Variants of a minibinder against a pyridoxamine 5'-phosphate oxidase domain protein

The target was a bacterial pyridoxamine 5'-phosphate oxidase N-terminal domain-containing protein.

Target sequence: MEWNEALPLLRDNHTGVAISVTPKGRAQATVVSTAVLDGKVGFASRGHTVKVKNMLRTGRATVTVIKLDTRRYVTVEGAASIEPWQDTPAHLKRLKELYTAMGRAPKGTDEEFAKQMRSEERNIVLVTPERIYGSLRSGG

Starting binder: SNMTRKERKAAARKQMKALFRILRALFRMIDKLEATGGDPKVIKALRKMAKEVMLELAEAMDIADDVDD

Predicted complex (target, then binder):
Amino acid sequence: MEWNEALPLLRDNHTGVAISVTPKGRAQATVVSTAVLDGKVGFASRGHTVKVKNMLRTGRATVTVIKLDTRRYVTVEGAASIEPWQDTPAHLKRLKELYTAMGRAPKGTDEEFAKQMRSEERNIVLVTPERIYGSLRSGG
Amino acid sequence: SNMTRKERKAAARKQMKALFRILRALFRMIDKLEATGGDPKVIKALRKMAKEVMLELAEAMDIADDVDD
């Protein structure tokens, strides 16, 4: 499957499962809110999560994005890039772009958003689409 | 809040259980309405609610996923 074929589902749907590998070689899977940013599949994570620790160690992640209550999905596998929390205007701007792309644009002031991101120590995770597969048709 | 990290994780796991129950109920309602020709506007509203519940579930799972130190 090519990126351009997958892009409409990945862009328009924000329910996903992030999959990482533990030190013992097991899959860890958690529900995440997803978006497309910089030609990659992204999500935000709190500062000290097991999934981000795994992705930092392995440099890899898999994200499945689903059109909720359908059988349509896209899985993206690839290199995981972590932009760790920084209390800077540049990082906050990146977080705003990510939240806006996932349909969760901040409703309050910039200061209220910054306060929330600071308290959560929000990281940005971006997955480069090295392998793309799924089902784009109903019943498929 | 004065909650400890352990208390926040436990509260998040309780919230995850409640959110899974709500999500299951929403999809059952959607399935029934679709099977009986229910109002498309009501079905759309229920699907929007399900997306919001998934968002809350993602946040609760993120809190529960905090590393042990």

All structures and effects on binding came from computation, and none was measured by experiment.

1. The first step made D62A in the starting binder, our initial template, meaning the best design so far. Asp62, in the binder's second helix, had formed salt bridges with target Lys51 and Arg122 and hydrogen bonds to Ser45 and the Arg46 backbone. The variant was predicted to associate less readily than the template. It had no reliable placement, plausibly because alanine could supply none of those polar bonds.

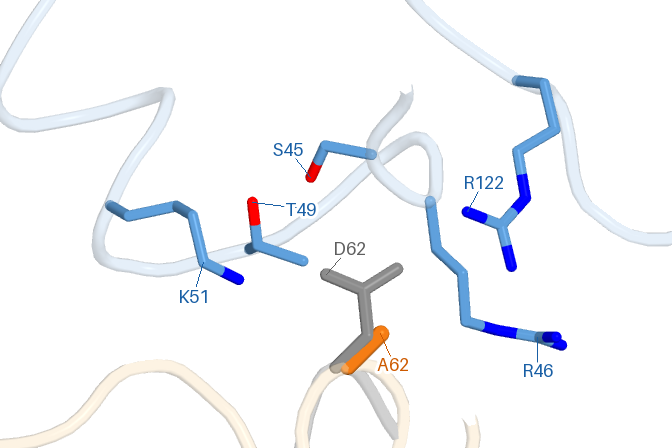
D62A laid onto the template's pose, with the old side chain gray, the new one orange, and target residues including Ser45, Lys51 and Arg122 blue. Only one of the repeated predictions is pictured each time, with dashes for its possible hydrogen bonds; the text counts only contacts that most of the models share.

2. Next came E59Q+M61N+D62S+D66S. Besides the Asp62 network, this involved Glu59, paired with target Arg104 and Arg122; Met61, resting on Thr30 and Val31; and Asp66, grazing His48 through Val50. Engineered into the template, these edits greatly loosened predicted binding. No dependable complex emerged. Removing three acids near basic target residues probably hurt, though no single edit could be blamed.

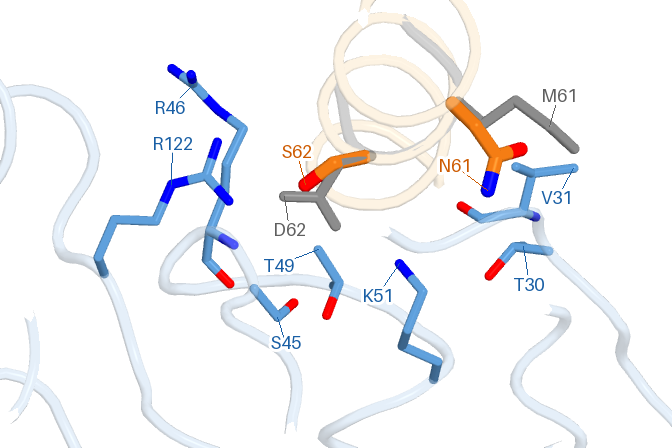
D62S and M61N overlaid on the template's pose, near target Thr30, Val31, Lys51 and Arg122.

3. R47K changed a second-helix arginine that lay against target Asp69 in a salt bridge. As I read the prediction, it was a non-event for binding. Lysine still touched Asp69 without the bridge, while binder Asp31 gained one to target Arg71. The original pair was perhaps dispensable, or its loss compensated.

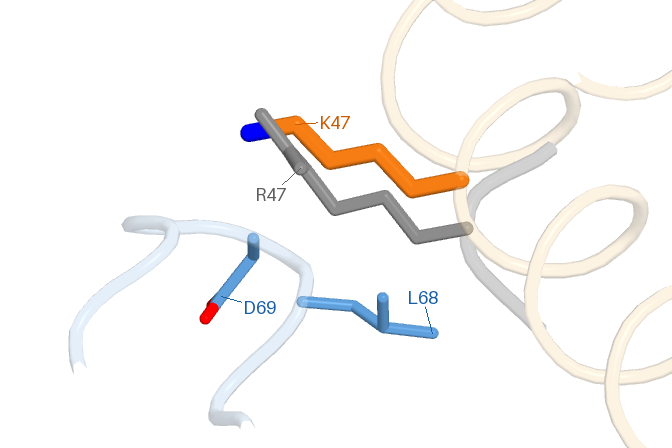
R47K beside target Leu68 and Asp69.

4. D66E lengthened an acid in the binder's terminal loop that had only brushed target His48, Thr49 and Val50. With this edit, predicted affinity rose, and the variant became the template. Glu66 lay against target Arg46 and formed a salt bridge, suggesting that the extra methylene brought the charge within reach.

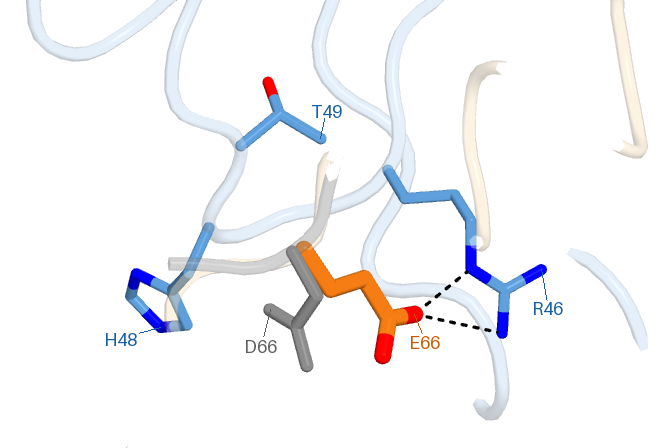
D66E with target Arg46, His48 and Thr49.

5. R8A+M54I+L57Y+A58L spanned both helices. Binder Arg8 had sat near the like-charged target Arg46, Met54 against Thr15 and Leu68, Leu57 lightly on Val31, and Ala58 against Val31 and Val32. The variant probably bound far worse, according to the calculation. Its position was unresolved; crowding by Leu58 was one possible cause among several.

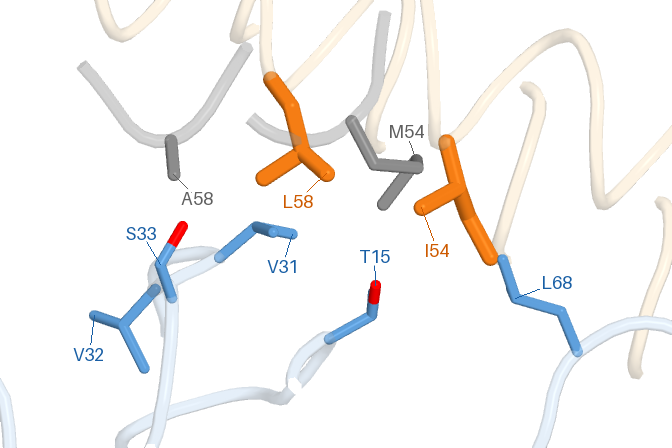
M54I and A58L near target Thr15, Val31, Val32 and Leu68.

6. Then came F27E+R47N+L57F+D62A. Binder Phe27, in the first helix, had covered target Leu68 and Asp69, Arg47 had paired with Asp69, Leu57 had skimmed Val31, and Asp62 had held its polar network. This variant was predicted to associate much less readily than the template, and could not be placed with confidence. D62A had already hurt alone, and an acid near Asp69 may have added repulsion.

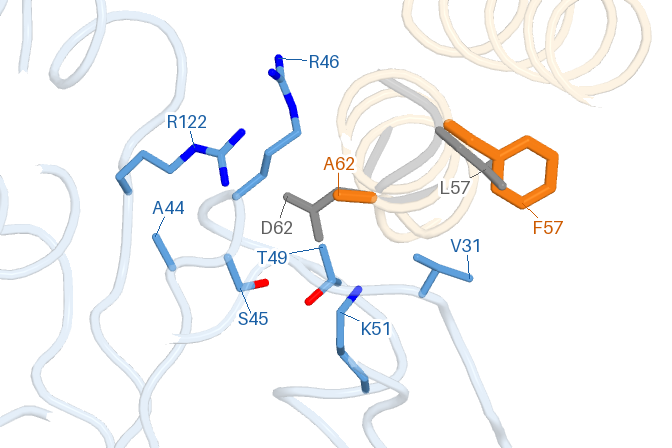
D62A and L57F superimposed on the template's pose, near target Val31, Ser45, Lys51 and Arg122.

7. L57W enlarged the second-helix leucine that just reached target Val31. Built into the template, it loosened modelled binding. No trustworthy contacts were available to explain why, though tryptophan may have been too bulky beside that strand.

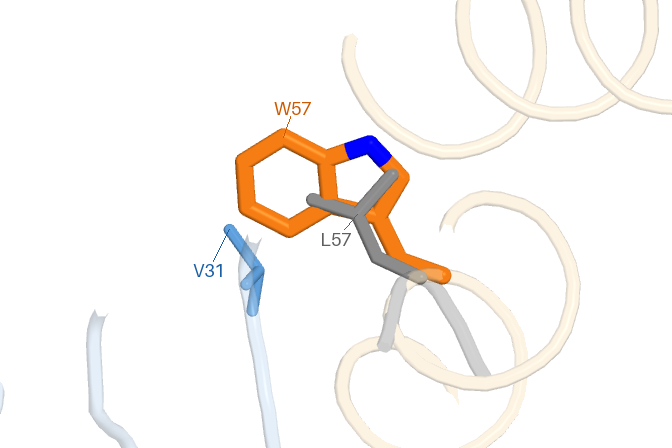
L57W next to target Val31.

8. I63V trimmed a second-helix residue leaning on target Arg46. To my eye, the predicted effect was neutral, and the template stayed. Valine kept the Arg46 contact, so isoleucine's extra carbon apparently mattered little.

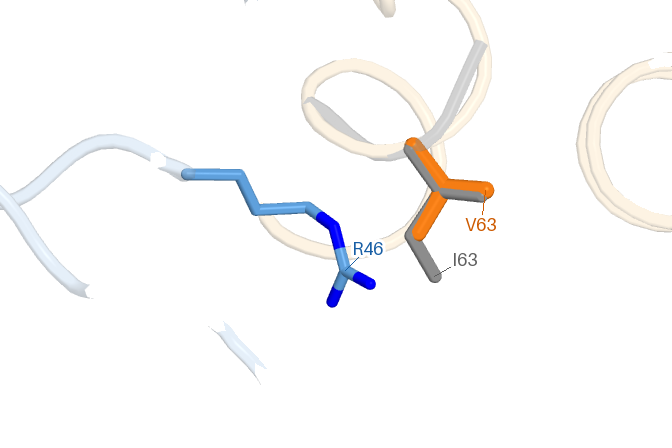
I63V next to target Arg46.

9. R47F put an aromatic ring in place of the arginine paired with target Asp69. With it, computed affinity rose sharply, and the edit was carried forward. Phe47 lay across target Leu68 and Asp69, binder Asp31 and Glu34 gained salt bridges to target Arg71, and binder Met54 lost touch with Leu68. Covering this loop's leucine with a ring seemed worth more than the old charge pair, although the new bridges may have helped too.

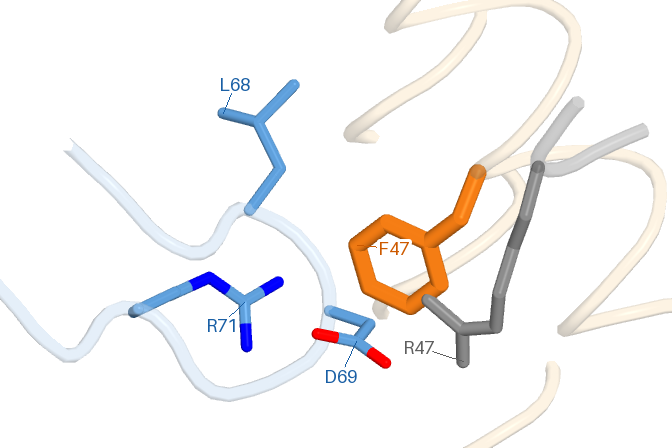
R47F with target Leu68, Asp69 and Arg71.

10. R8W+F47M+M54R+I63Y followed. Binder Arg8 had been near target Arg46 and Ile63 against it, with Phe47 on Leu68 and Asp69, and Met54 on Thr15 and Val31. The variant was expected to bind far worse. No convincing arrangement was found. A charge at the largely nonpolar site of residue 54 was a plausible culprit, but was never tested alone.

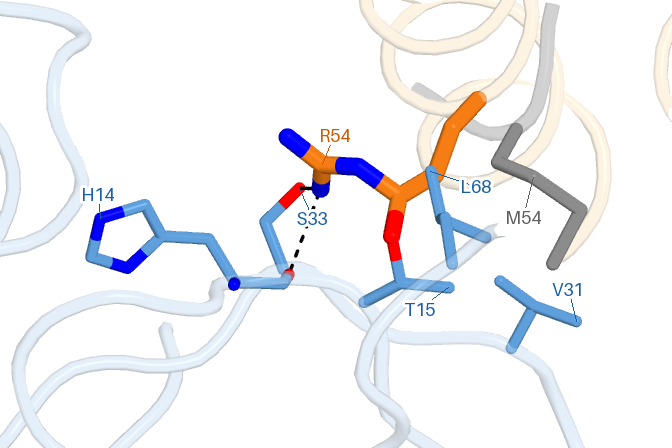
M54R among target Thr15, Val31, Ser33 and Leu68.

11. A25K altered a first-helix alanine with no lasting target contact. The variant was predicted to associate about as readily as the template, and was not adopted. Lys25 likewise found no steady partner. Binder Glu34 lost its bridge to target Arg71, which suggested that this pair contributed little.

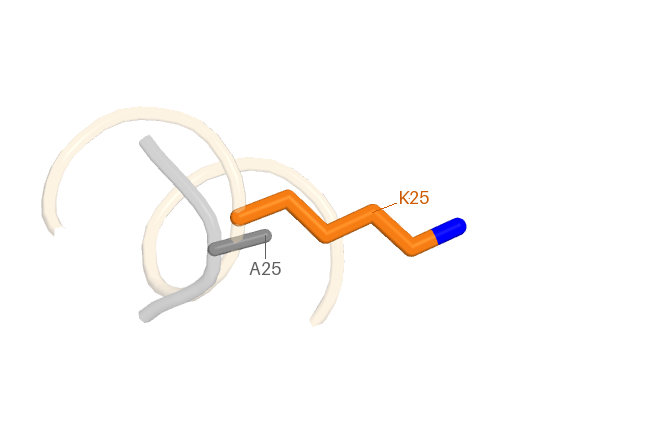
A25K, with no target residue near enough to draw.

12. A58F replaced the small second-helix side chain nestled against target Val31 and Val32. Introduced into the template, it weakened predicted binding severely. Phe58 touched both valines and also Ser33. I would infer that the ring, despite its added contact, kept the helix from sitting comfortably against the strand.

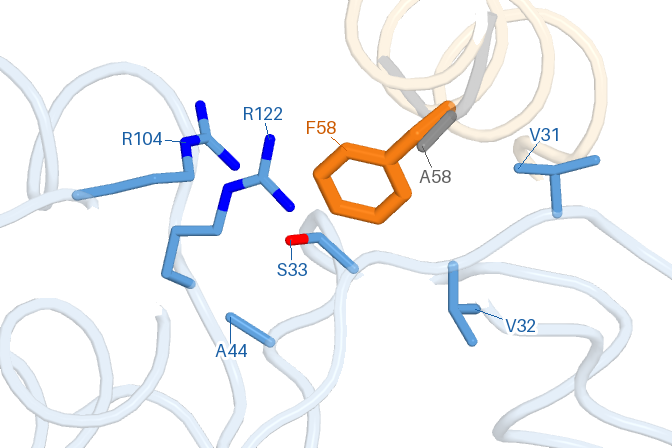
A58F with target residues including Val31, Val32 and Ser33.

13. In F47S+A50Q+A58I+D65Y, binder Phe47 had covered target Leu68 and Asp69, Ala50 had grazed Leu68, and Ala58 had met the valines. Asp65 had contacted target Thr49, paired with Lys51, and hydrogen-bonded to Gln28 and the backbone of Val50 and Lys51. The way I saw it, this was a heavy loss for predicted binding. The complex was uncertain, and losing the ring, crowding position 58 or removing the acid could each have contributed.

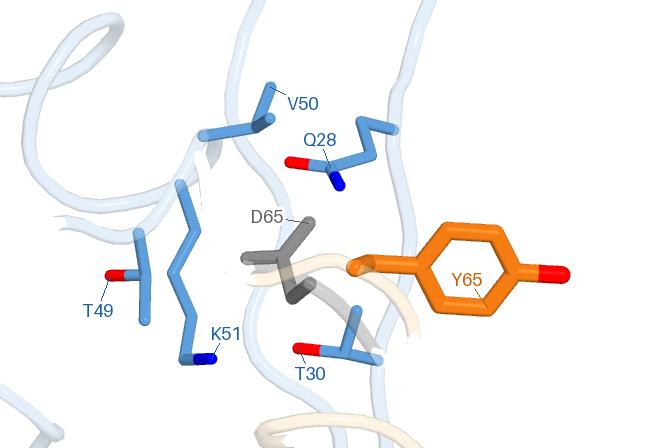
D65Y laid onto the template's pose, near target Gln28, Thr49, Val50 and Lys51.

14. D65E lengthened that same aspartate, at the end of the second helix beside target Gln28, Val50 and Lys51. With this edit, predicted affinity fell. Glu65 kept the Gln28 bond, the Lys51 salt bridge and the main-chain bond to Val50, but lost the side-chain bonds to the target backbone. Binder Asp62 also stopped resting on target Ser45. The site apparently needed the shorter reach as well as the charge.

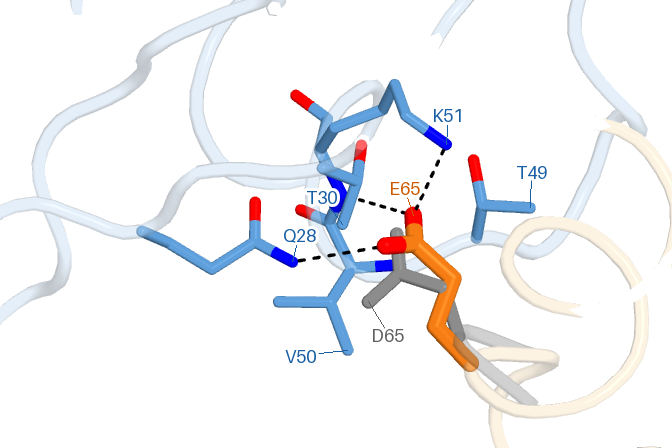
D65E with target Gln28, Thr49, Val50 and Lys51.

15. E59Q neutralized the second-helix glutamate paired with target Arg122. By prediction, the variant probably bound much worse. It had no well-defined position on the target. Since glutamine nearly matched glutamate in size, the missing charge was the likely reason.

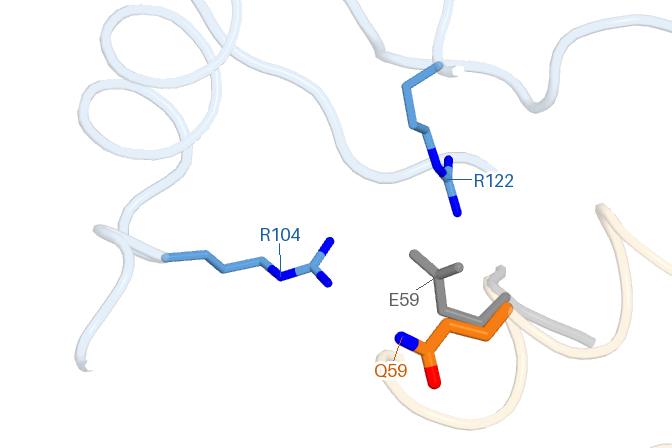
E59Q overlaid on the template's pose, beside target Arg104 and Arg122.

16. A25K+F47Y+M54F+L55A changed binder Ala25, which lacked a steady partner; Phe47, on target Leu68 and Asp69; Met54, on Thr15 and Val31; and Leu55, on Arg104. The variant was predicted to associate more readily than the template, and replaced it. Tyr47 kept both contacts, Phe54 met Thr15 and Leu68, Ala55 only brushed Ser33 and Arg104, and Lys25 stayed unengaged. Two rings around Leu68 may have helped, but only A25K had been tried alone, with little effect, so the credit could not be assigned.

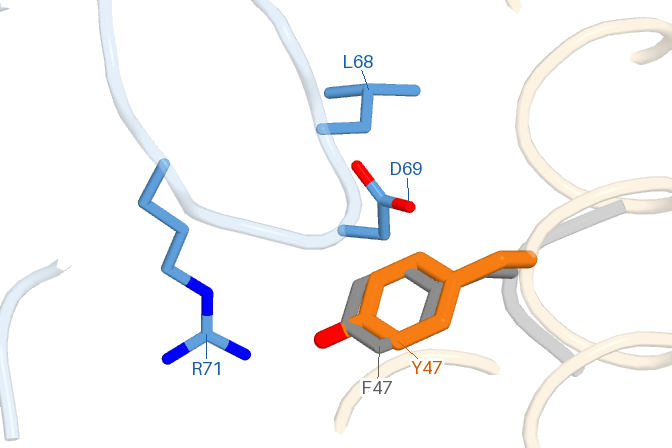
F47Y beside target Leu68, Asp69 and Arg71.

That variant was the best overall. It carried A25K+R47Y+M54F+L55A+D66E relative to the start and was predicted to bind far better, through a confidently modelled interface.

Final binder: SNMTRKERKAAARKQMKALFRILRKLFRMIDKLEATGGDPKVIKALYKMAKEVFAELAEAMDIADEVDD

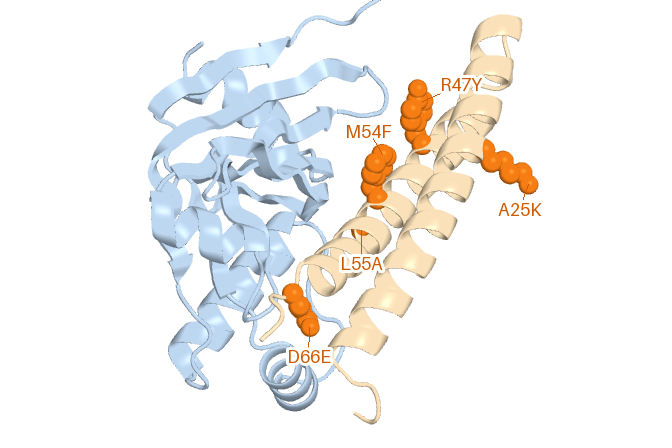
The final complex, with the target pale blue, the binder pale orange, and side chains differing from the start as orange spheres.

So what did this target want? The predictions favored acids along the binder's second helix and tail: Glu59 facing target Arg122, Asp62 between Lys51 and Arg122, Asp65 at the Val50 and Lys51 backbone, and Glu66 reaching Arg46. Length counted, with aspartate preferred at 65 and glutamate at 66.

They also favored an aromatic ring at binder position 47 over target Leu68 and Asp69, accommodated phenylalanine at 54, and preferred a small Ala58 against Val31 and Val32. Binder Met61 on target Thr30 and Val31, and Val67 along His48 through Val50, completed the interface, though neither was varied alone. The things to avoid were neutralizing Glu59 or Asp62, lengthening Asp65, and adding bulk at 57 or especially 58.